Student: The target is a STAS domain-containing protein, with this sequence: MERIPILRMGDFLLVTIQVDMHDRLAMTLQDDLTTRISKTGATGVLIDISALEIVDSFIGRMISNISAMSRVLDAQTVIVGMQPAVAITLVELGLTLPGVKTALDVEKGMQMLRVIGGGSVVPPESDGDDDRQEY

The starting minibinder is: MSFEEFARFFKEVYEELKKEGFTEEEFKKYLKYPEFESIVAKLIAEGEDPEAYKEYKKEALQFFREAKAENQ

In silico complex, binder last:
């Protein structure tokens, strides 16, 4: 069975959306992501769409479903690598993607997720007891 | 930048252009011009900065106005 790989990058998961996505592959990806977030406690999902030069309503709906599912599981979603023509098409499709961030590439997306996730449910071992930062 | 803020940018640009007599067909046509893609790339990269957001909105409006003038 073909599957989209889900890469673990610390507390985050990375998936790359491919040009040849079809219903079965997309549904499998959504199920796999749900399982991986639940099992690993991932706090962020990076969706890399840099391979997409053209998008349609199917891809748009898939991105929306993934982001909504991730938010229910308390994982923040960042879309990375969005080509300008793709960005315009996603807006034309009427997607709002509540709570989803955009970043230029994976490194910027991970940086954004560290900032967002750092303020949430992080066990405060030494940092909670001894805050010596002067800022 | 949030995707919601990204989508709002285009709605704001379109609503302003609509007041100037732009049709939805013209907006969709000029959106696809290569010159506009550079504005979108800058917005994705820097649009979190409120001053950059304002600057890129001005650039987008100017682009659409010039594109329409060239098609008269």

Tutor: All the structures and binding effects we discuss are computed predictions, not measurements.

Student: What happens with the binder edit Ser2 to Gln?

Tutor: Predicted affinity is essentially unchanged. Ser2 sits in the binder's opening loop and only grazes the target's Val100 and Lys101. The longer Gln does no more, so the starting design remains the current lead.

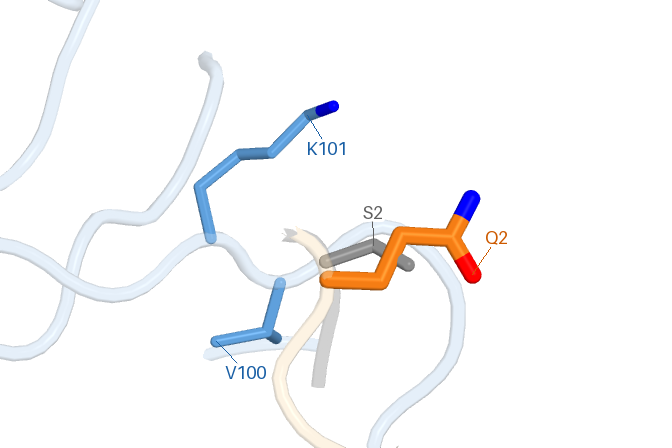
Ser2 to Gln beside target Val100 and Lys101, with the old side chain in gray, the new one in orange and target residues in blue. Only one of the repeated predictions is pictured each time, with dashes for its possible hydrogen bonds; the description keeps to bonds found in a majority of the models.

Student: And Ser2 to Glu?

Tutor: Again, predicted binding holds steady, and Ser2 stays. Glu does form a salt bridge with the target's Lys101. Such pairs often bring little when exposed to water, which already solvates both charges well, and that may be the case here.

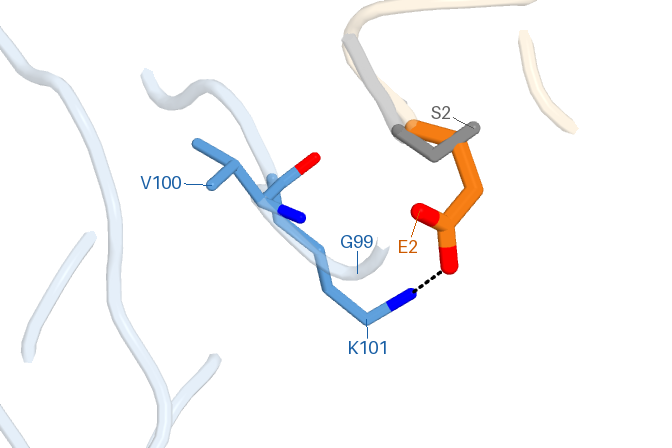
Ser2 to Glu, with target Gly99, Val100 and Lys101.

Student: What about Phe3 to Trp, in the first helix?

Tutor: That gives a large predicted gain and becomes the current lead. Phe3 lies against the target's Met82, Leu90, Leu97 and Thr102, with a hydrogen bond between its backbone and that of Val100. Trp keeps that bond and the packing with Met82, Leu90 and Leu97, while trading Thr102 for Val91 and Thr96. It also hydrogen-bonds to the target backbone at Leu95.

The larger ring probably fills this hydrophobic pocket better, and its NH offers a donor that Phe lacks.

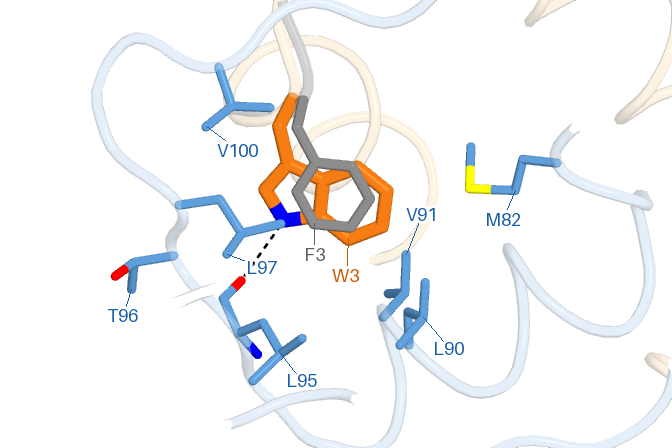
Phe3 to Trp among target Met82, Leu90, Val91, Leu95, Thr96, Leu97 and Val100.

Student: How does Lys28 to His fare together with Val40 to Phe?

Tutor: Predicted affinity is higher, and both edits enter the current lead. In the second helix, Lys28 hardly reaches the target's Glu92, whereas His hydrogen-bonds to it. In the third helix, Val40 rests on target Pro84 and Ile88, while Phe spreads over Met82, Gln83, Pro84 and Ala87, a largely nonpolar surface that should suit a flat ring.

Other contacts shift too. Binder Ala7 and Lys11 replace Phe10 against target Val91, binder Phe36 and Glu37 lose packing, and binder Glu24 comes near the like-charged Glu92. Since the edits arrive together, neither can take the credit alone.

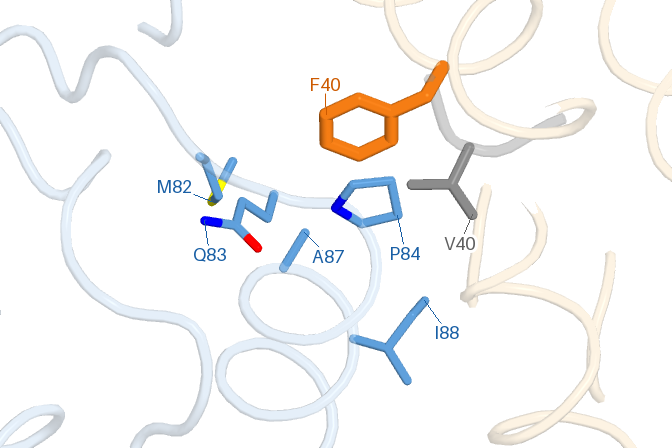
Val40 to Phe, with target Met82, Gln83, Pro84, Ala87 and Ile88.

Student: Suppose we combine Phe40 to Lys with Glu48 to Arg.

Tutor: The predicted loss is large, and both edits are dropped. The variant has no reliable modelled pose, so I can reason only from what is removed. Lys puts a charge where Phe40 covered the target's patch from Met82 to Ala87. Binder Glu48, in a loop, formed a salt bridge with target Lys101, which Arg would be expected to repel. Either edit or both could be responsible.

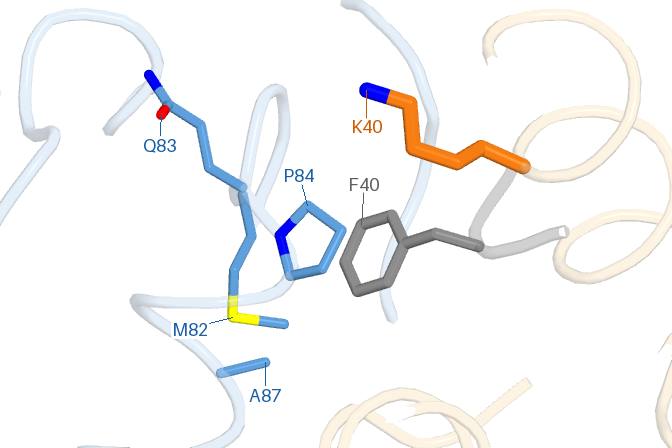
Phe40 to Lys, with target Met82, Gln83, Pro84 and Ala87.

Student: What does Lys11 to Met do?

Tutor: It makes no real difference to predicted binding, so Lys11 is retained. Both side chains lean on the target's Val91 from the first helix. Lysine's hydrocarbon stem presumably already supplies what Met can offer there.

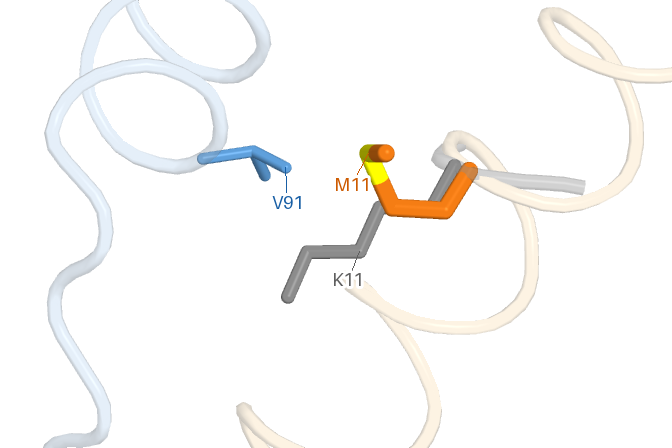
Lys11 to Met beside target Val91.

Student: What about Leu31 to Phe with Ile44 to Thr?

Tutor: This pair is predicted to impair binding severely and is not kept. Leu31, in the second helix, nestles against target Pro84, Ala85 and Ile88. Phe shifts to Gln83 and Pro84, giving up Ala85 and Ile88. In the third helix, Ile44 touches target Ala103 and Leu104, but the smaller, more polar Thr reaches only Ala103.

Some packing appears elsewhere, yet binder Trp3 loses its hydrogen bond to target Leu95, and binder Lys11 leaves Val91. That suggests the whole binder sits differently, though we cannot tell which edit moves it.

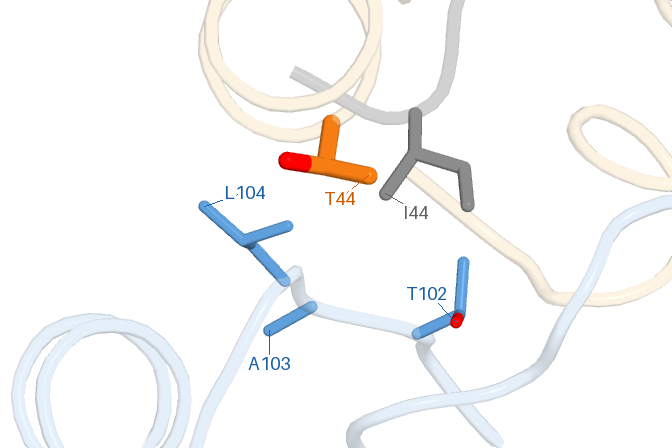
Ile44 to Thr, with target Thr102, Ala103 and Leu104.

Student: And Met1 to Asn with Ala45 to Leu?

Tutor: Predicted affinity is lower, so the current lead stands. At the binder's tip, Asn makes the same hydrogen bonds to target Thr102 as Met, through its backbone. Ala45, in the third helix, only brushes target Leu104, while Leu packs against both Leu104 and Lys108. These contacts do not explain the loss, and added packing evidently need not mean a better variant.

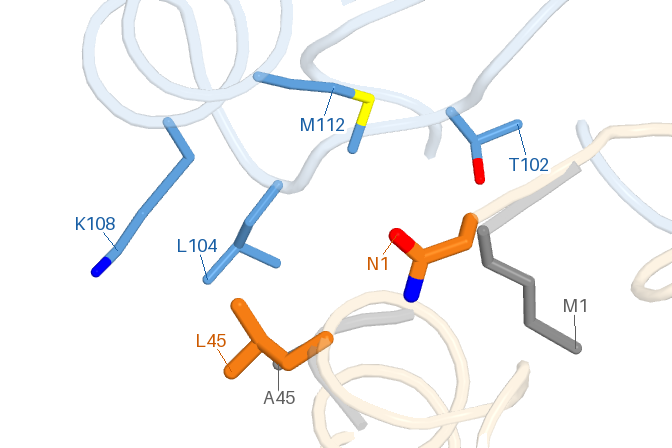
Met1 to Asn and Ala45 to Leu, with target Thr102, Leu104, Lys108 and Met112.

Student: How about Phe40 to Tyr?

Tutor: It is predicted to diminish binding greatly, and Phe40 stays. Tyr hydrogen-bonds to the target backbone at Met82 and touches Pro84 and Leu104, but loses Phe's packing with Met82, Gln83 and Ala87. Accommodating the hydroxyl seems to pull the ring off its patch. With this single edit, we can see that a new hydrogen bond need not repay lost nonpolar contact.

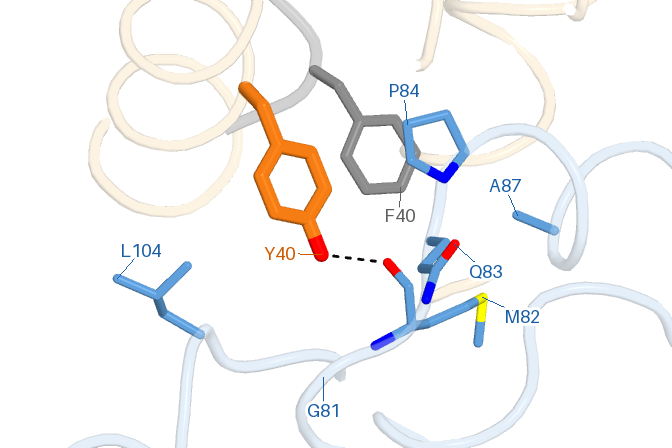
Phe40 to Tyr, with target Gly81, Met82, Gln83, Pro84, Ala87 and Leu104.

Student: What comes of Leu31 to Ile plus Ala45 to Glu?

Tutor: There is a predicted gain, and this variant becomes the current lead. Ile31 keeps Leu's contacts with target Pro84, Ala85 and Ile88. Glu45 goes beyond Ala's glancing contact, packing against target Leu104 and forming a salt bridge with Lys108.

Glu can lay its stem on a nonpolar neighbour while pairing with a positive charge, which Leu at that position could not do. That is a plausible source of the gain, but Ile31 may contribute too.

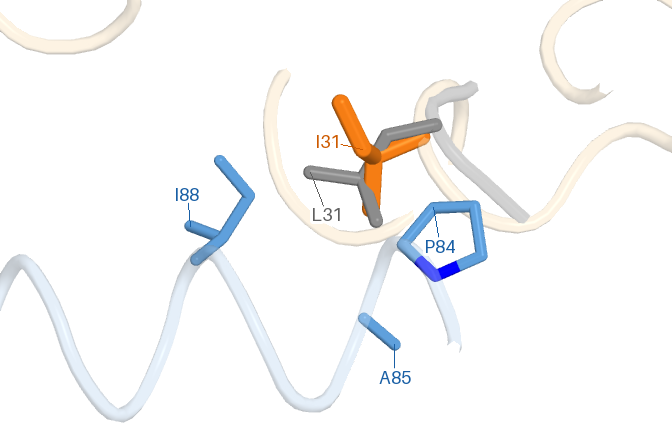
Leu31 to Ile against target Pro84, Ala85 and Ile88.

Student: What if we then take Ile31 to Val?

Tutor: Predicted affinity is about the same, and Ile31 remains. The shorter Val still meets target Ala85 and Ile88 but lets go of Pro84, and binder Trp3 loses a contact with target Thr102. The site appears to tolerate aliphatic side chains of somewhat different sizes.

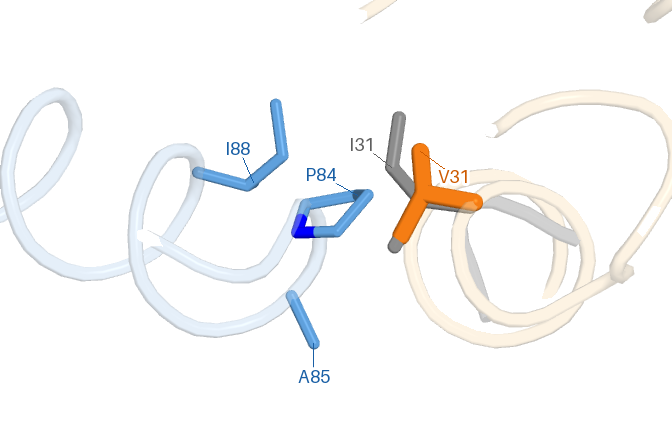
Ile31 to Val, with target Pro84, Ala85 and Ile88.

Student: And Glu24 to Asp, in the second helix?

Tutor: That is neutral for predicted binding and is not carried forward. Glu24 lies near the target's negatively charged Glu92, whereas the shorter Asp has no lasting contact with the target. Binder Trp3 again loses touch with Thr102. Relieving the like-charge approach brings no evident benefit, perhaps because water screens it.

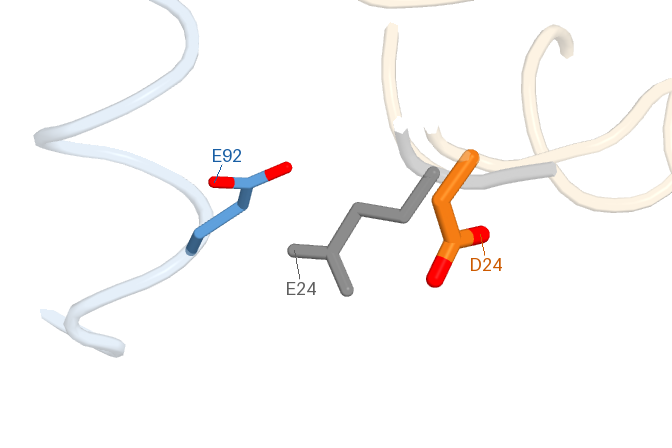
Glu24 to Asp near target Glu92.

Student: What happens with His28 to Lys and Ala41 to Phe?

Tutor: Together they are predicted to impair binding, so neither is adopted. His28 both packs against target Glu92 and hydrogen-bonds to it, and Lys replaces this with a salt bridge. In the third helix, Phe41 touches target Leu104 just as Ala did, finding no new partner for its bulk. Binder Trp3 also loses Thr102, and binder Phe36 loses Pro84.

Phe41 may crowd the interface, or His may fit beside Glu92 better than Lys. This variant cannot separate the two.

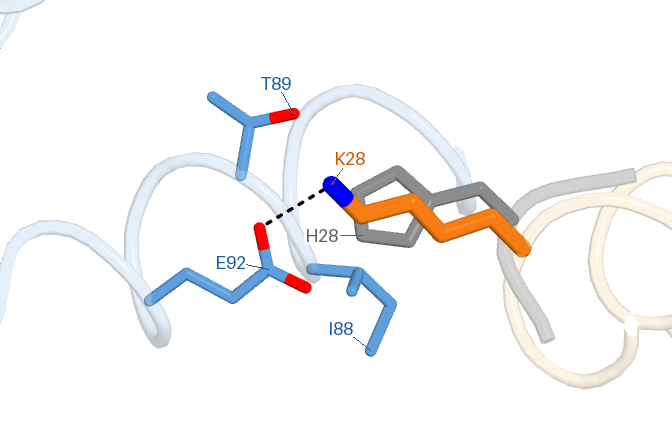
His28 to Lys, with target Ile88, Thr89 and Glu92.

Student: What about Phe6 to Leu?

Tutor: It is predicted to boost binding and joins the current lead. Phe6, in the first helix, packs against target Met82, Ala87 and Val91, while Leu merely skims Met82 and Thr102. Binder Ala7 loses Val91 as well. However, binder Trp3 now reaches target Ala87, and binder Ile44 reaches Thr102. My inference is that the smaller side chain lets its neighbours settle more closely onto the target.

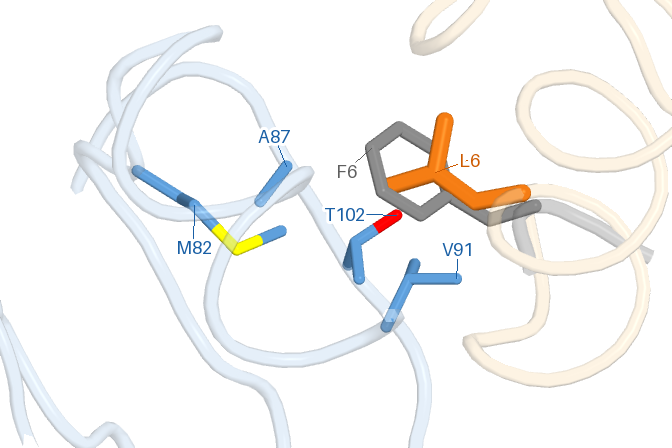
Phe6 to Leu, with target Met82, Ala87, Val91 and Thr102.

Student: And Tyr14 to Phe?

Tutor: Predicted binding barely moves, so Tyr14 stays. Neither ring at this first-helix position keeps a contact with the target, so the hydroxyl seems to have no role at the interface.

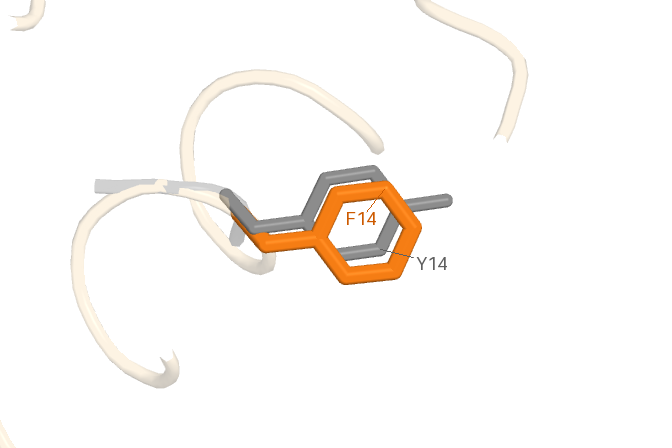
Tyr14 to Phe, with no target residue close enough to be drawn.

Student: What does Lys29 to Glu do?

Tutor: It leaves predicted affinity much as it was, and Lys29 is kept. Neither side chain steadily engages the target from this spot in the second helix, which probably explains why reversing the charge matters so little. Binder Phe10 picks up a contact with target Ala87, without evident benefit.

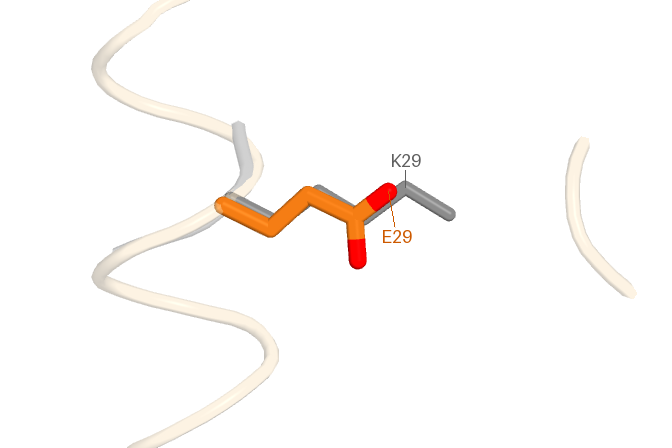
Lys29 to Glu, with no target residue near enough to be drawn.

Student: Which design comes out best overall?

Tutor: The one carrying Phe3 to Trp, Phe6 to Leu, Lys28 to His, Leu31 to Ile, Val40 to Phe and Ala45 to Glu. Its predicted affinity is far higher than that of the starting design, and its interface is modelled with confidence.

Its sequence is: MSWEELARFFKEVYEELKKEGFTEEEFHKYIKYPEFESIFAKLIEEGEDPEAYKEYKKEALQFFREAKAENQ

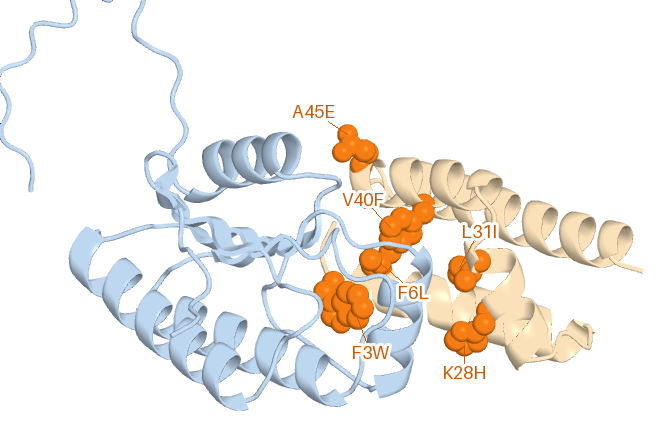
The whole final complex, with the target in pale blue, the binder in pale orange and side chains that differ from the start as orange spheres.

Student: So what does this target want from a binder?

Tutor: The predictions favor a well-fitted hydrophobic centre. Binder position 3 suits Trp, which fills the pocket around target Met82, Leu90, Val91 and Leu97 and hydrogen-bonds to the Leu95 backbone. Nearby, position 6 does better with Leu than Phe. Position 40 suits Phe across target Met82, Gln83, Pro84 and Ala87. The best design also keeps an aliphatic residue at 31 against Ala85 and Ile88, Ile44 against Ala103 and Leu104, and backbone hydrogen bonds from positions 1 and 3 to Thr102 and Val100.

Around that centre, the favored design pairs binder His28 with target Glu92, Glu45 with Lys108, and Glu48 with Lys101, although none of these pairings is tested alone.

The clearest thing to avoid is a hydroxyl on the ring at position 40. With less certainty, since they come from paired edits, the predictions also disfavor positive charge at 40 or 48, an aromatic ring at 31 or 41, Thr at 44, and Asn1 with Leu45. The substitutions tried at 2, 11, 14, 24 and 29 offer little predicted benefit.